Side-chain replacements in a minibinder against a thioesterase domain-containing protein

The binder covered a patch of helix, strand and loop on a thioesterase domain-containing protein from Pseudomonadota. This surface offered nonpolar side chains, an arginine and exposed backbone, which the 65-residue minibinder met with its N-terminal loop and first two helices.

Target sequence: MTPPEPSTAGVPEGFARHPRRSPLTEPWEPIYFKATPEAYILGLRLAQAHTNSRGLIHGGLIAALADNAMGLSCSVKGGLSGIVTINLSVDYLGSAKIGQWLVFETTFTKVGGSICFAQCFVTADGEPCARANATFKIPNKKS

Starting binder: SDDMDSAEFIDLIYQMAEASGDPDFALEILQKMLRNTDNPEIAARLRRLIRRLEERRARREARRR

Predicted structure:
Amino acid sequence: MTPPEPSTAGVPEGFARHPRRSPLTEPWEPIYFKATPEAYILGLRLAQAHTNSRGLIHGGLIAALADNAMGLSCSVKGGLSGIVTINLSVDYLGSAKIGQWLVFETTFTKVGGSICFAQCFVTADGEPCARANATFKIPNKKS
Amino acid sequence: SDDMDSAEFIDLIYQMAEASGDPDFALEILQKMLRNTDNPEIAARLRRLIRRLEERRARREARRR
Repeated sequence: MTPPEPSTAGVPEGFARHPRRSPLTEPWEPIYFKATPEAYILGLRLAQAHTNSRGLIHGGLIAALADNAMGLSCSVKGGLSGIVTINLSVDYLGSAKIGQWLVFETTFTKVGGSICFAQCFVTADGEPCARANATFKIPNKKS
Repeated sequence: SDDMDSAEFIDLIYQMAEASGDPDFALEILQKMLRNTDNPEIAARLRRLIRRLEERRARREARRR
């Protein structure tokens, strides 16, 4: 009898550990990713480190990871590095609780000559908790 | 966004190829970058990783015969 295939318990199918670390997001590890030709999707299991003083997901975390997901999605789609956020707008639609699986999914990208545009939905166990839009400056030099 | 220099981004793309098991996605991205860079160190890094992924793809195709 062959052993059962291992599972990534608590991590939905298709997600793997996000390989990039940064000082801002380090306290929020583990962070996961799923990449397609259209988007770099971020995911994480909500834990106490991600919450405000009332035990709910911190709005600043949502903004930071939505910015990262949209920027990485533009970078992947365009083959770009060094893009810089010009504008980030977040509408907070609901809260999320410890134990829920958060997904930062970029649903639209447009890579122009000088500027990228992106939109992102943030869900907790499939329920919308935020939506975001961003613009990014593409560096004038080849990267 | 989380600032990322070219070398860090290239490494991320290579790591994505390893995680997905599909080099074609990563090759498309790295080849785009190679066409757009005038930095010789970045170009050399891109060429090395592109060659490595192309070799991996060729081994996959040979094994599927």

Nothing was measured in a lab: every structure and outcome here was computed. Each variant was made from the best design so far and compared with it, and all replacements were in the binder.

1. Thr37Asn changed a binder loop residue that only grazed the target's Lys142. Predicted binding stayed about the same, and the starting design was retained. Asn37 made no steady contact with the target, so this swap between small polar residues probably had little to gain or lose.

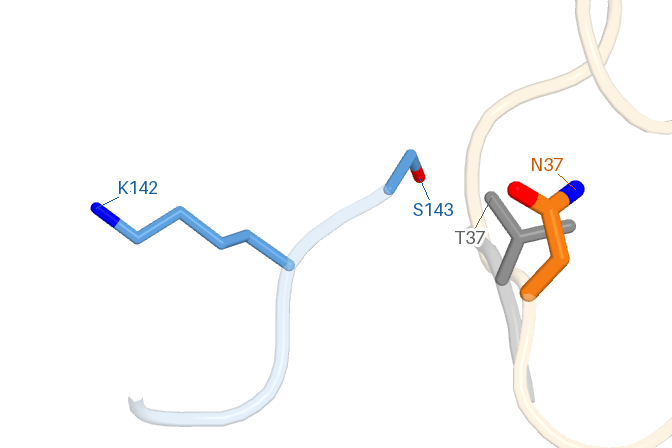
Thr37Asn near target Lys142 and Ser143, with the old side chain in gray, the new one in orange and target residues in blue. Only one of the repeated predictions is pictured each time, with dashes for its possible hydrogen bonds; some don't hold up in repeat predictions, and the text doesn't count them.

2. Arg35Lys exchanged one positive residue for another in helix 2, where the arginine had no lasting contact with the target. The variant came out level in the prediction and was set aside. Lysine did not engage the target either, and the loss of contact between binder Ala19 and target Phe33 carried no evident cost.

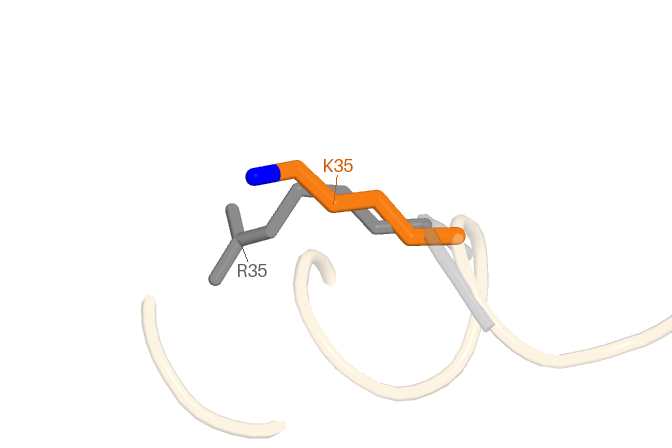
Arg35Lys, with no target residue close enough to be drawn.

3. Phe25Leu replaced an aromatic ring in helix 2 that rested against the target's Pro37. The modelled interface improved greatly, making this the best design so far. Leu25 kept Pro37 and also reached Ala35 and Thr36 on the adjoining target strand, while binder Asn36 gained a backbone hydrogen bond to target Lys141. The smaller, branched side chain probably fitted along this strand better than a flat ring.

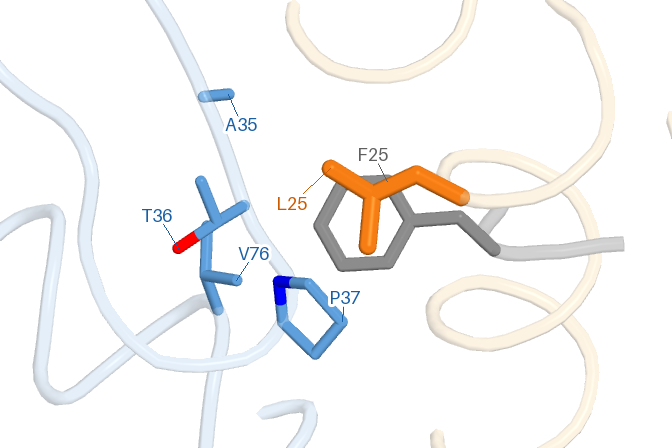
Phe25Leu beside target Ala35, Thr36, Pro37 and Val76.

4. Met4Tyr was paired with Leu25Gln. Met4, in the N-terminal loop, lay against target Arg20 and shared a backbone hydrogen bond with Gly82, while Leu25 covered target Ala35 through Pro37. Predicted binding was far weaker, and neither replacement was kept. Tyr4 traded the methionine's contacts for target Leu72, Gln25 lost Ala35, and binder Lys32 came away from target Gly78. Either a disturbed loop or a polar amide on a largely nonpolar patch could have been responsible.

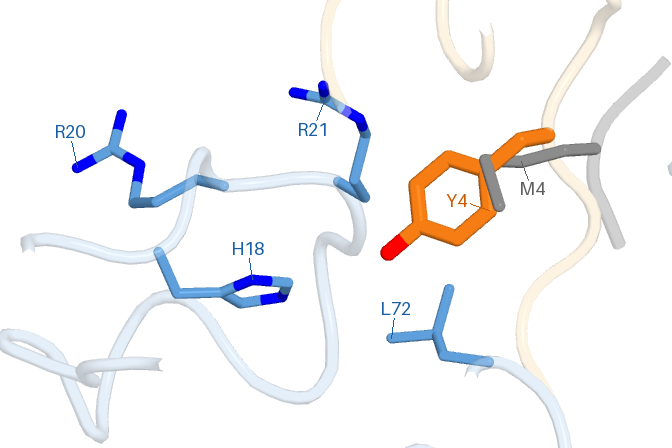
Met4Tyr with target His18, Arg20, Arg21 and Leu72.

5. Ser1Trp, Phe9His and Leu12Val came together. Ser1 hydrogen-bonded to target Asp67, Ile83 and Thr85 and touched Phe136. In helix 1, Phe9 sat against target Ser75, Leu80 and Ser81, and Leu12 against Pro19 and Arg20. The variant fell far behind in the prediction and was dropped. It could not be placed reliably on the target, so its contacts were unknown. Tryptophan may have been too bulky for the serine's niche, though reduced nonpolar packing along helix 1 was also plausible.

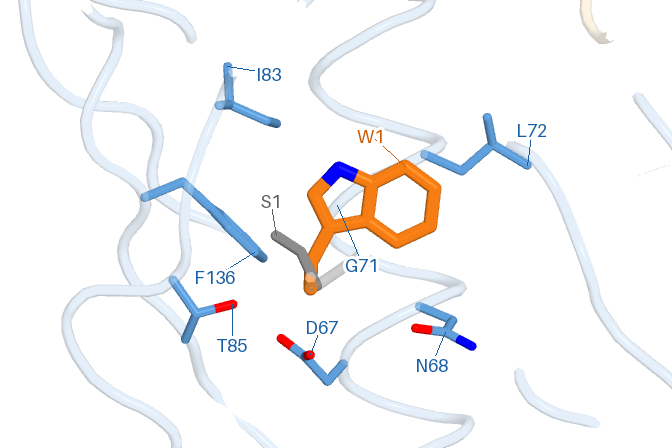
Ser1Trp among target residues including Asp67, Ile83, Thr85 and Phe136.

6. Met16Glu and Lys32Tyr altered both helices. Met16 touched the target's Phe33 and Tyr40, while Lys32 hydrogen-bonded to the backbone of target Lys77 and lay along Gly78 and Gly79. By the model, this variant was far less likely to bind, and it was discarded. No dependable binding arrangement emerged. A carboxylate against aromatic rings could have been costly, as could losing the lysine's hydrogen bond, but the effects were not separated.

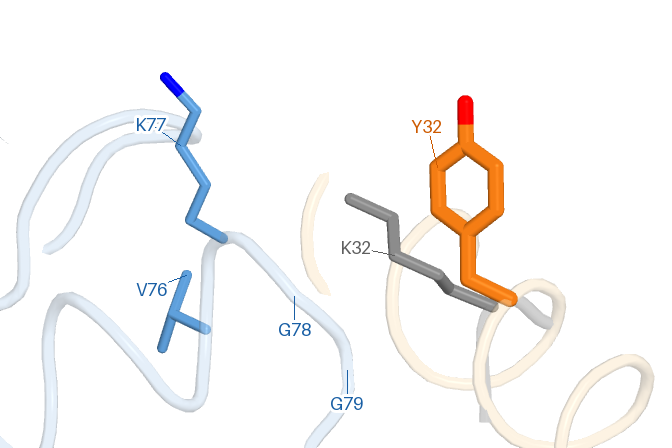
Lys32Tyr, laid onto the earlier design's pose, beside target Val76, Lys77, Gly78 and Gly79.

7. Asp3Asn accompanied Met16Val. Asp3 only brushed target Gly82 and Val84, and Met16 leaned on target Phe33 and Tyr40. The pair outperformed the best design so far in silico, and both were carried forward. Asn3 remained at the fringe, now also near target Ile83, and Val16 kept the same aromatic partners. These contacts did not explain the gain, and neither replacement could be credited alone.

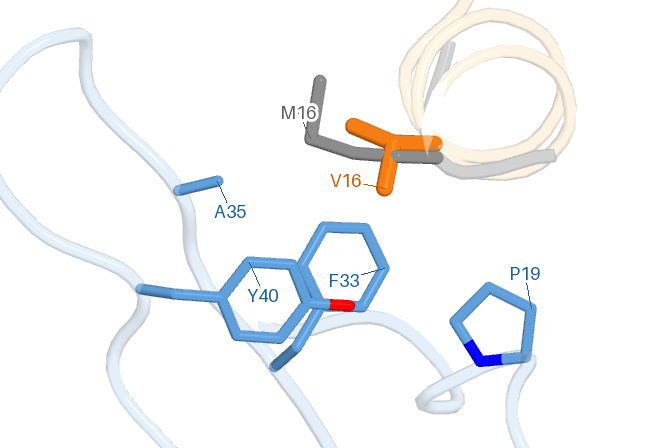
Met16Val with target Pro19, Phe33, Ala35 and Tyr40.

8. Asp2Ala and Phe9Tyr changed a loop residue salt-bridged to target Arg20 and the ring lying against target Ser75, Leu80 and Ser81. The modelled interface deteriorated, so both were left behind. Ala2 could not form the bridge, and Tyr9 exchanged Leu80 for target Leu72 and Gly82. Binder Ser6 and Ile10 gained contacts with Ser81, but binder Ser1 lost its hold on target Ile83, Thr85 and Phe136. A loosened N-terminus may have outweighed the new contacts.

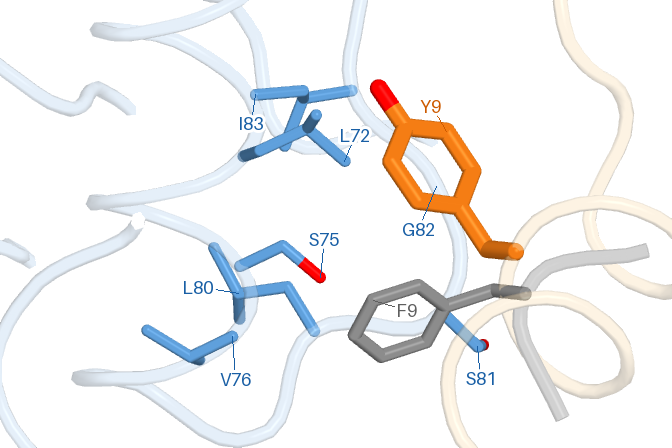
Phe9Tyr among target residues including Leu72, Ser75, Leu80, Ser81 and Gly82.

9. Phe9Met and Lys32His replaced the same ring, beside target Ser75, Leu80 and Ser81, and the lysine bonded to the backbone of target Lys77. This variant underperformed badly in silico and was not kept. Its position on the target was too uncertain to read contacts from. Both old residues had met the same stretch of target helix and loop, so changing them together perhaps removed too much support there.

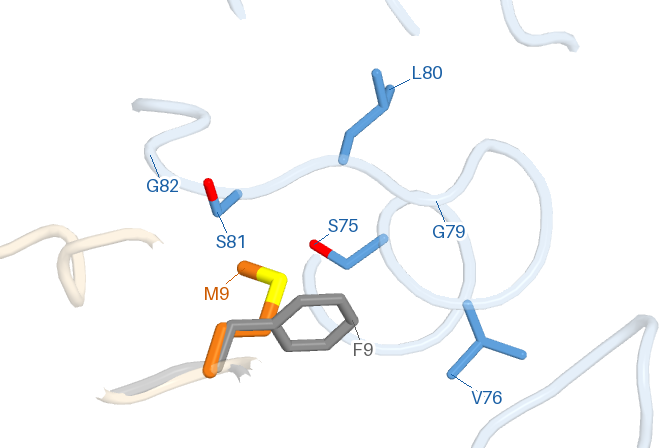
Phe9Met, laid onto the earlier design's pose, near target Ser75, Val76, Leu80 and Ser81.

10. Phe9Leu, made alone, put an aliphatic side chain where the ring met target Ser75, Leu80 and Ser81. Predicted binding was weaker, and phenylalanine stayed. Leu9 kept those partners and added Gly79, and binder residues 3, 4 and 12 also gained contacts. However, binder Val16 lost target Phe33, and Leu25 lost target Ala35 and Thr36. The ring may therefore have helped seat the binder so that its other residues reached the target strand.

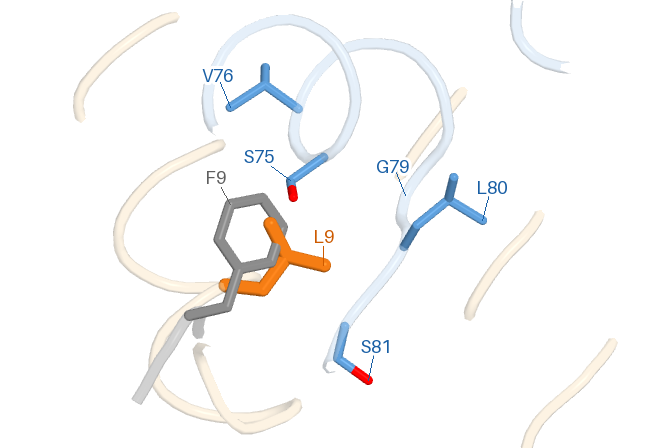
Phe9Leu with target Ser75, Val76, Gly79, Leu80 and Ser81.

11. Glu8Asp, Gln15Met and Leu25Phe were combined. Glu8 formed a salt bridge with target Arg20, Gln15 touched target Pro19, and Leu25 spanned target Ala35 through Pro37. In the prediction the variant came out far behind, and it was dropped. The shorter Asp8 scarcely reached Arg20, whereas Met15 kept Pro19. Phe25 met Pro37 and Val76 but left the strand, and binder Asn36 lost hydrogen bonds to target Gly78 and Gly79. Given variant 3, phenylalanine probably contributed, and the broken salt bridge may have added to the cost.

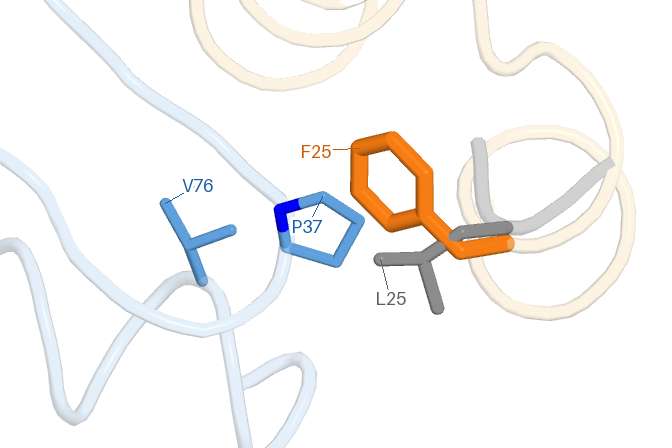
Leu25Phe near target Pro37 and Val76, with the old binder laid onto the new pose.

12. Asp5Thr removed a negative charge from a loop residue that skimmed target Ser81. The modelled interface was essentially unchanged in quality, and the replacement was not adopted. Thr5 was just as peripheral, although binder Asn3 settled against target Val84. The charge at position 5 apparently mattered little.

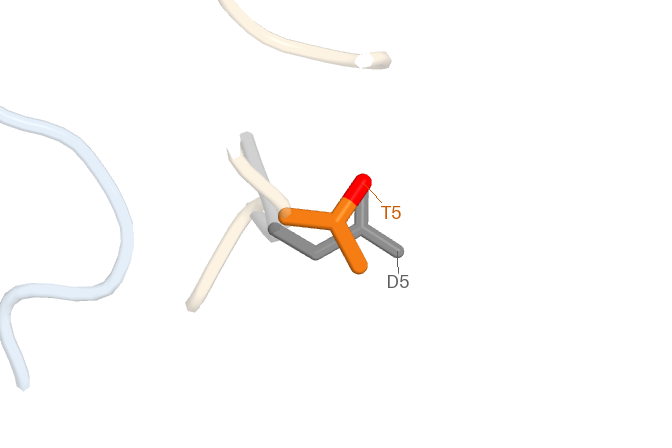
Asp5Thr, with no target residue near enough to be shown.

13. Ser6Gly, Leu12Phe and Asn39Asp were made at once. Ser6 hydrogen-bonded to target Ser81, Leu12 touched target Pro19, and Asn39, in a loop, had no stable target contact. The variant came out ahead in the prediction and became the best design so far. Gly6 gave up the hydrogen bond and Asp39 stayed unengaged, but Phe12 spread across target His18, Pro19, Arg20, Tyr40 and Leu72. Binder Val16, Ser20 and Lys32 gained contacts with target Pro19, Phe33 and Val76 respectively, while Asn36 lost its bond to target Gly79. A ring bridging loop, strand and helix was a plausible cause, though it was not tested alone.

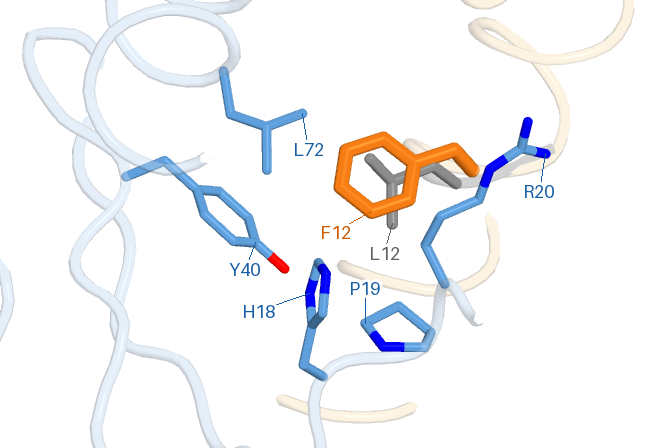
Leu12Phe among target His18, Pro19, Arg20, Tyr40 and Leu72.

14. Asn3Ser, Asp5Thr and Ile29Val changed loop residues lying loosely by target Ser81 through Val84 and a helix 2 residue resting on target Val76. By the model, the variant was about as likely to bind, and it was not carried forward. Ser3 hydrogen-bonded to the backbone of target Gly82 and Ile83, Thr5 stayed marginal, and Val29 kept Val76. Binder Ser1 and Asp2 gained hydrogen bonds while binder Ser20 and Lys32 lost contacts, so the changes may have cancelled out.

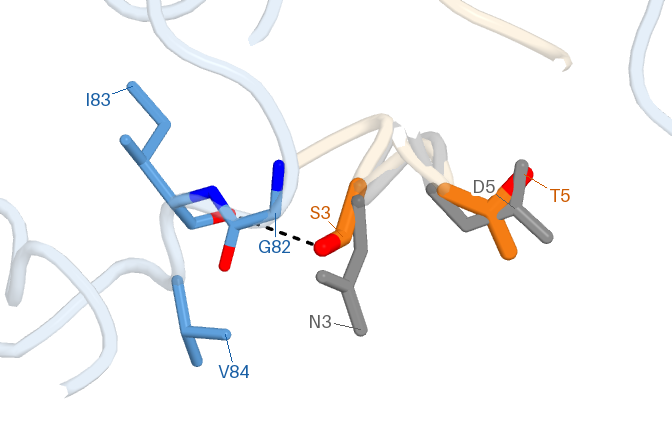
Asn3Ser and Asp5Thr beside target Gly82, Ile83 and Val84.

15. Phe9Ile and Phe12Leu replaced the helix 1 rings, the first against target Ser75, Leu80 and Ser81, the second among His18 through Arg20, Tyr40 and Leu72. Predicted binding became much weaker, and both rings were retained. Leu12 reached the same partners as phenylalanine, but Ile9 held only Ser81. Binder Ser1 and Met4 also lost hydrogen bonds to target Ile83 and Gly82. Together with variant 10, this pointed toward position 9, where a beta-branched side chain probably filled the space poorly, though a cost at position 12 remained possible.

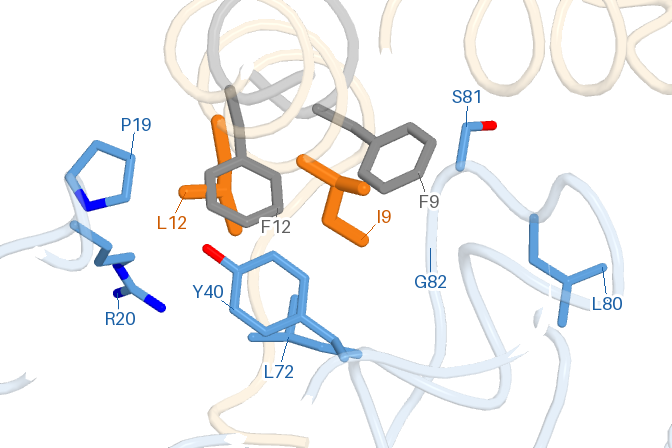
Phe9Ile and Phe12Leu with target residues including Pro19, Tyr40, Leu72, Leu80 and Ser81.

16. Leu25Phe and Met33Gln altered helix 2, where Leu25 covered target Ala35 through Pro37 and Met33 lay on target Gly79. The modelled interface deteriorated sharply, and neither was kept. Phe25 touched Ala35, Thr36 and Val76 but missed Pro37, while Gln33 stayed on Gly79 and added a hydrogen bond to its backbone. Binder Val16, Glu28 and Lys32 lost contacts with target Pro19, Pro37 and Val76 respectively. The ring again seemed a poor fit, although the glutamine's share was unknown.

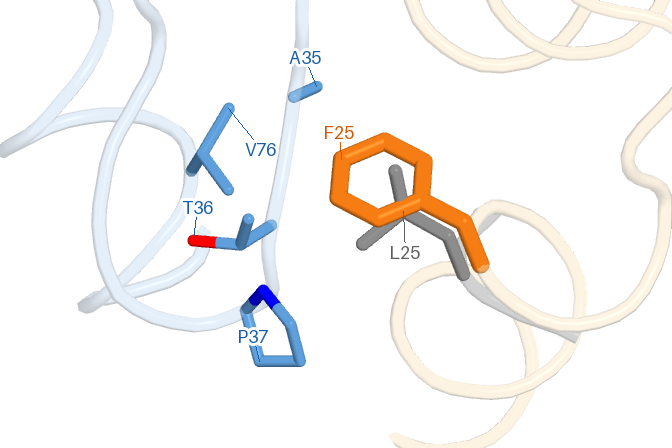
Leu25Phe with target Ala35, Thr36, Pro37 and Val76.

The best design overall was variant 13, carrying Asp3Asn, Ser6Gly, Leu12Phe, Met16Val, Phe25Leu and Asn39Asp. It came out far ahead of the start in the prediction, with a confidently modelled interface.

Final binder: SDNMDGAEFIDFIYQVAEASGDPDLALEILQKMLRNTDDPEIAARLRRLIRRLEERRARREARRR

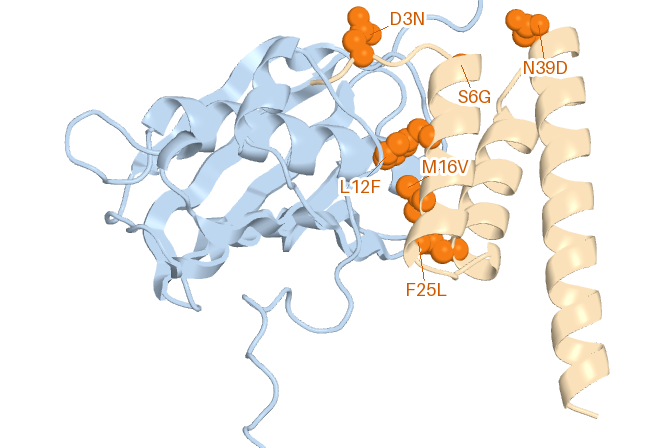
The final complex, with the target in pale blue, the binder in pale orange and side chains that differ from the start as orange spheres.

The predictions most clearly favored leucine at binder position 25, along target Ala35 through Pro37, and phenylalanine at position 9, against target Ser75, Leu80 and Ser81. Single replacements supported both. On evidence from combined replacements, they also favored an aromatic ring at position 12, between target Pro19, Tyr40 and Leu72, and a compact nonpolar residue at position 16, on target Phe33 and Tyr40. Around this core, the favored designs kept a small, hydrogen-bonding Ser1, acidic Asp2 and Glu8 within reach of target Arg20, and Lys32 bonded to the target backbone at Lys77. Binder positions 5, 35 and 37 tolerated the changes tried.

The predictions argued against phenylalanine at position 25 and against replacing Phe9. Less directly, they disfavored bulk at position 1, charged or polar residues at 16 and 25, and shortening or removing the acids that met target Arg20. A new local contact was no sure gain in the model when the binder lost its hold elsewhere on this surface.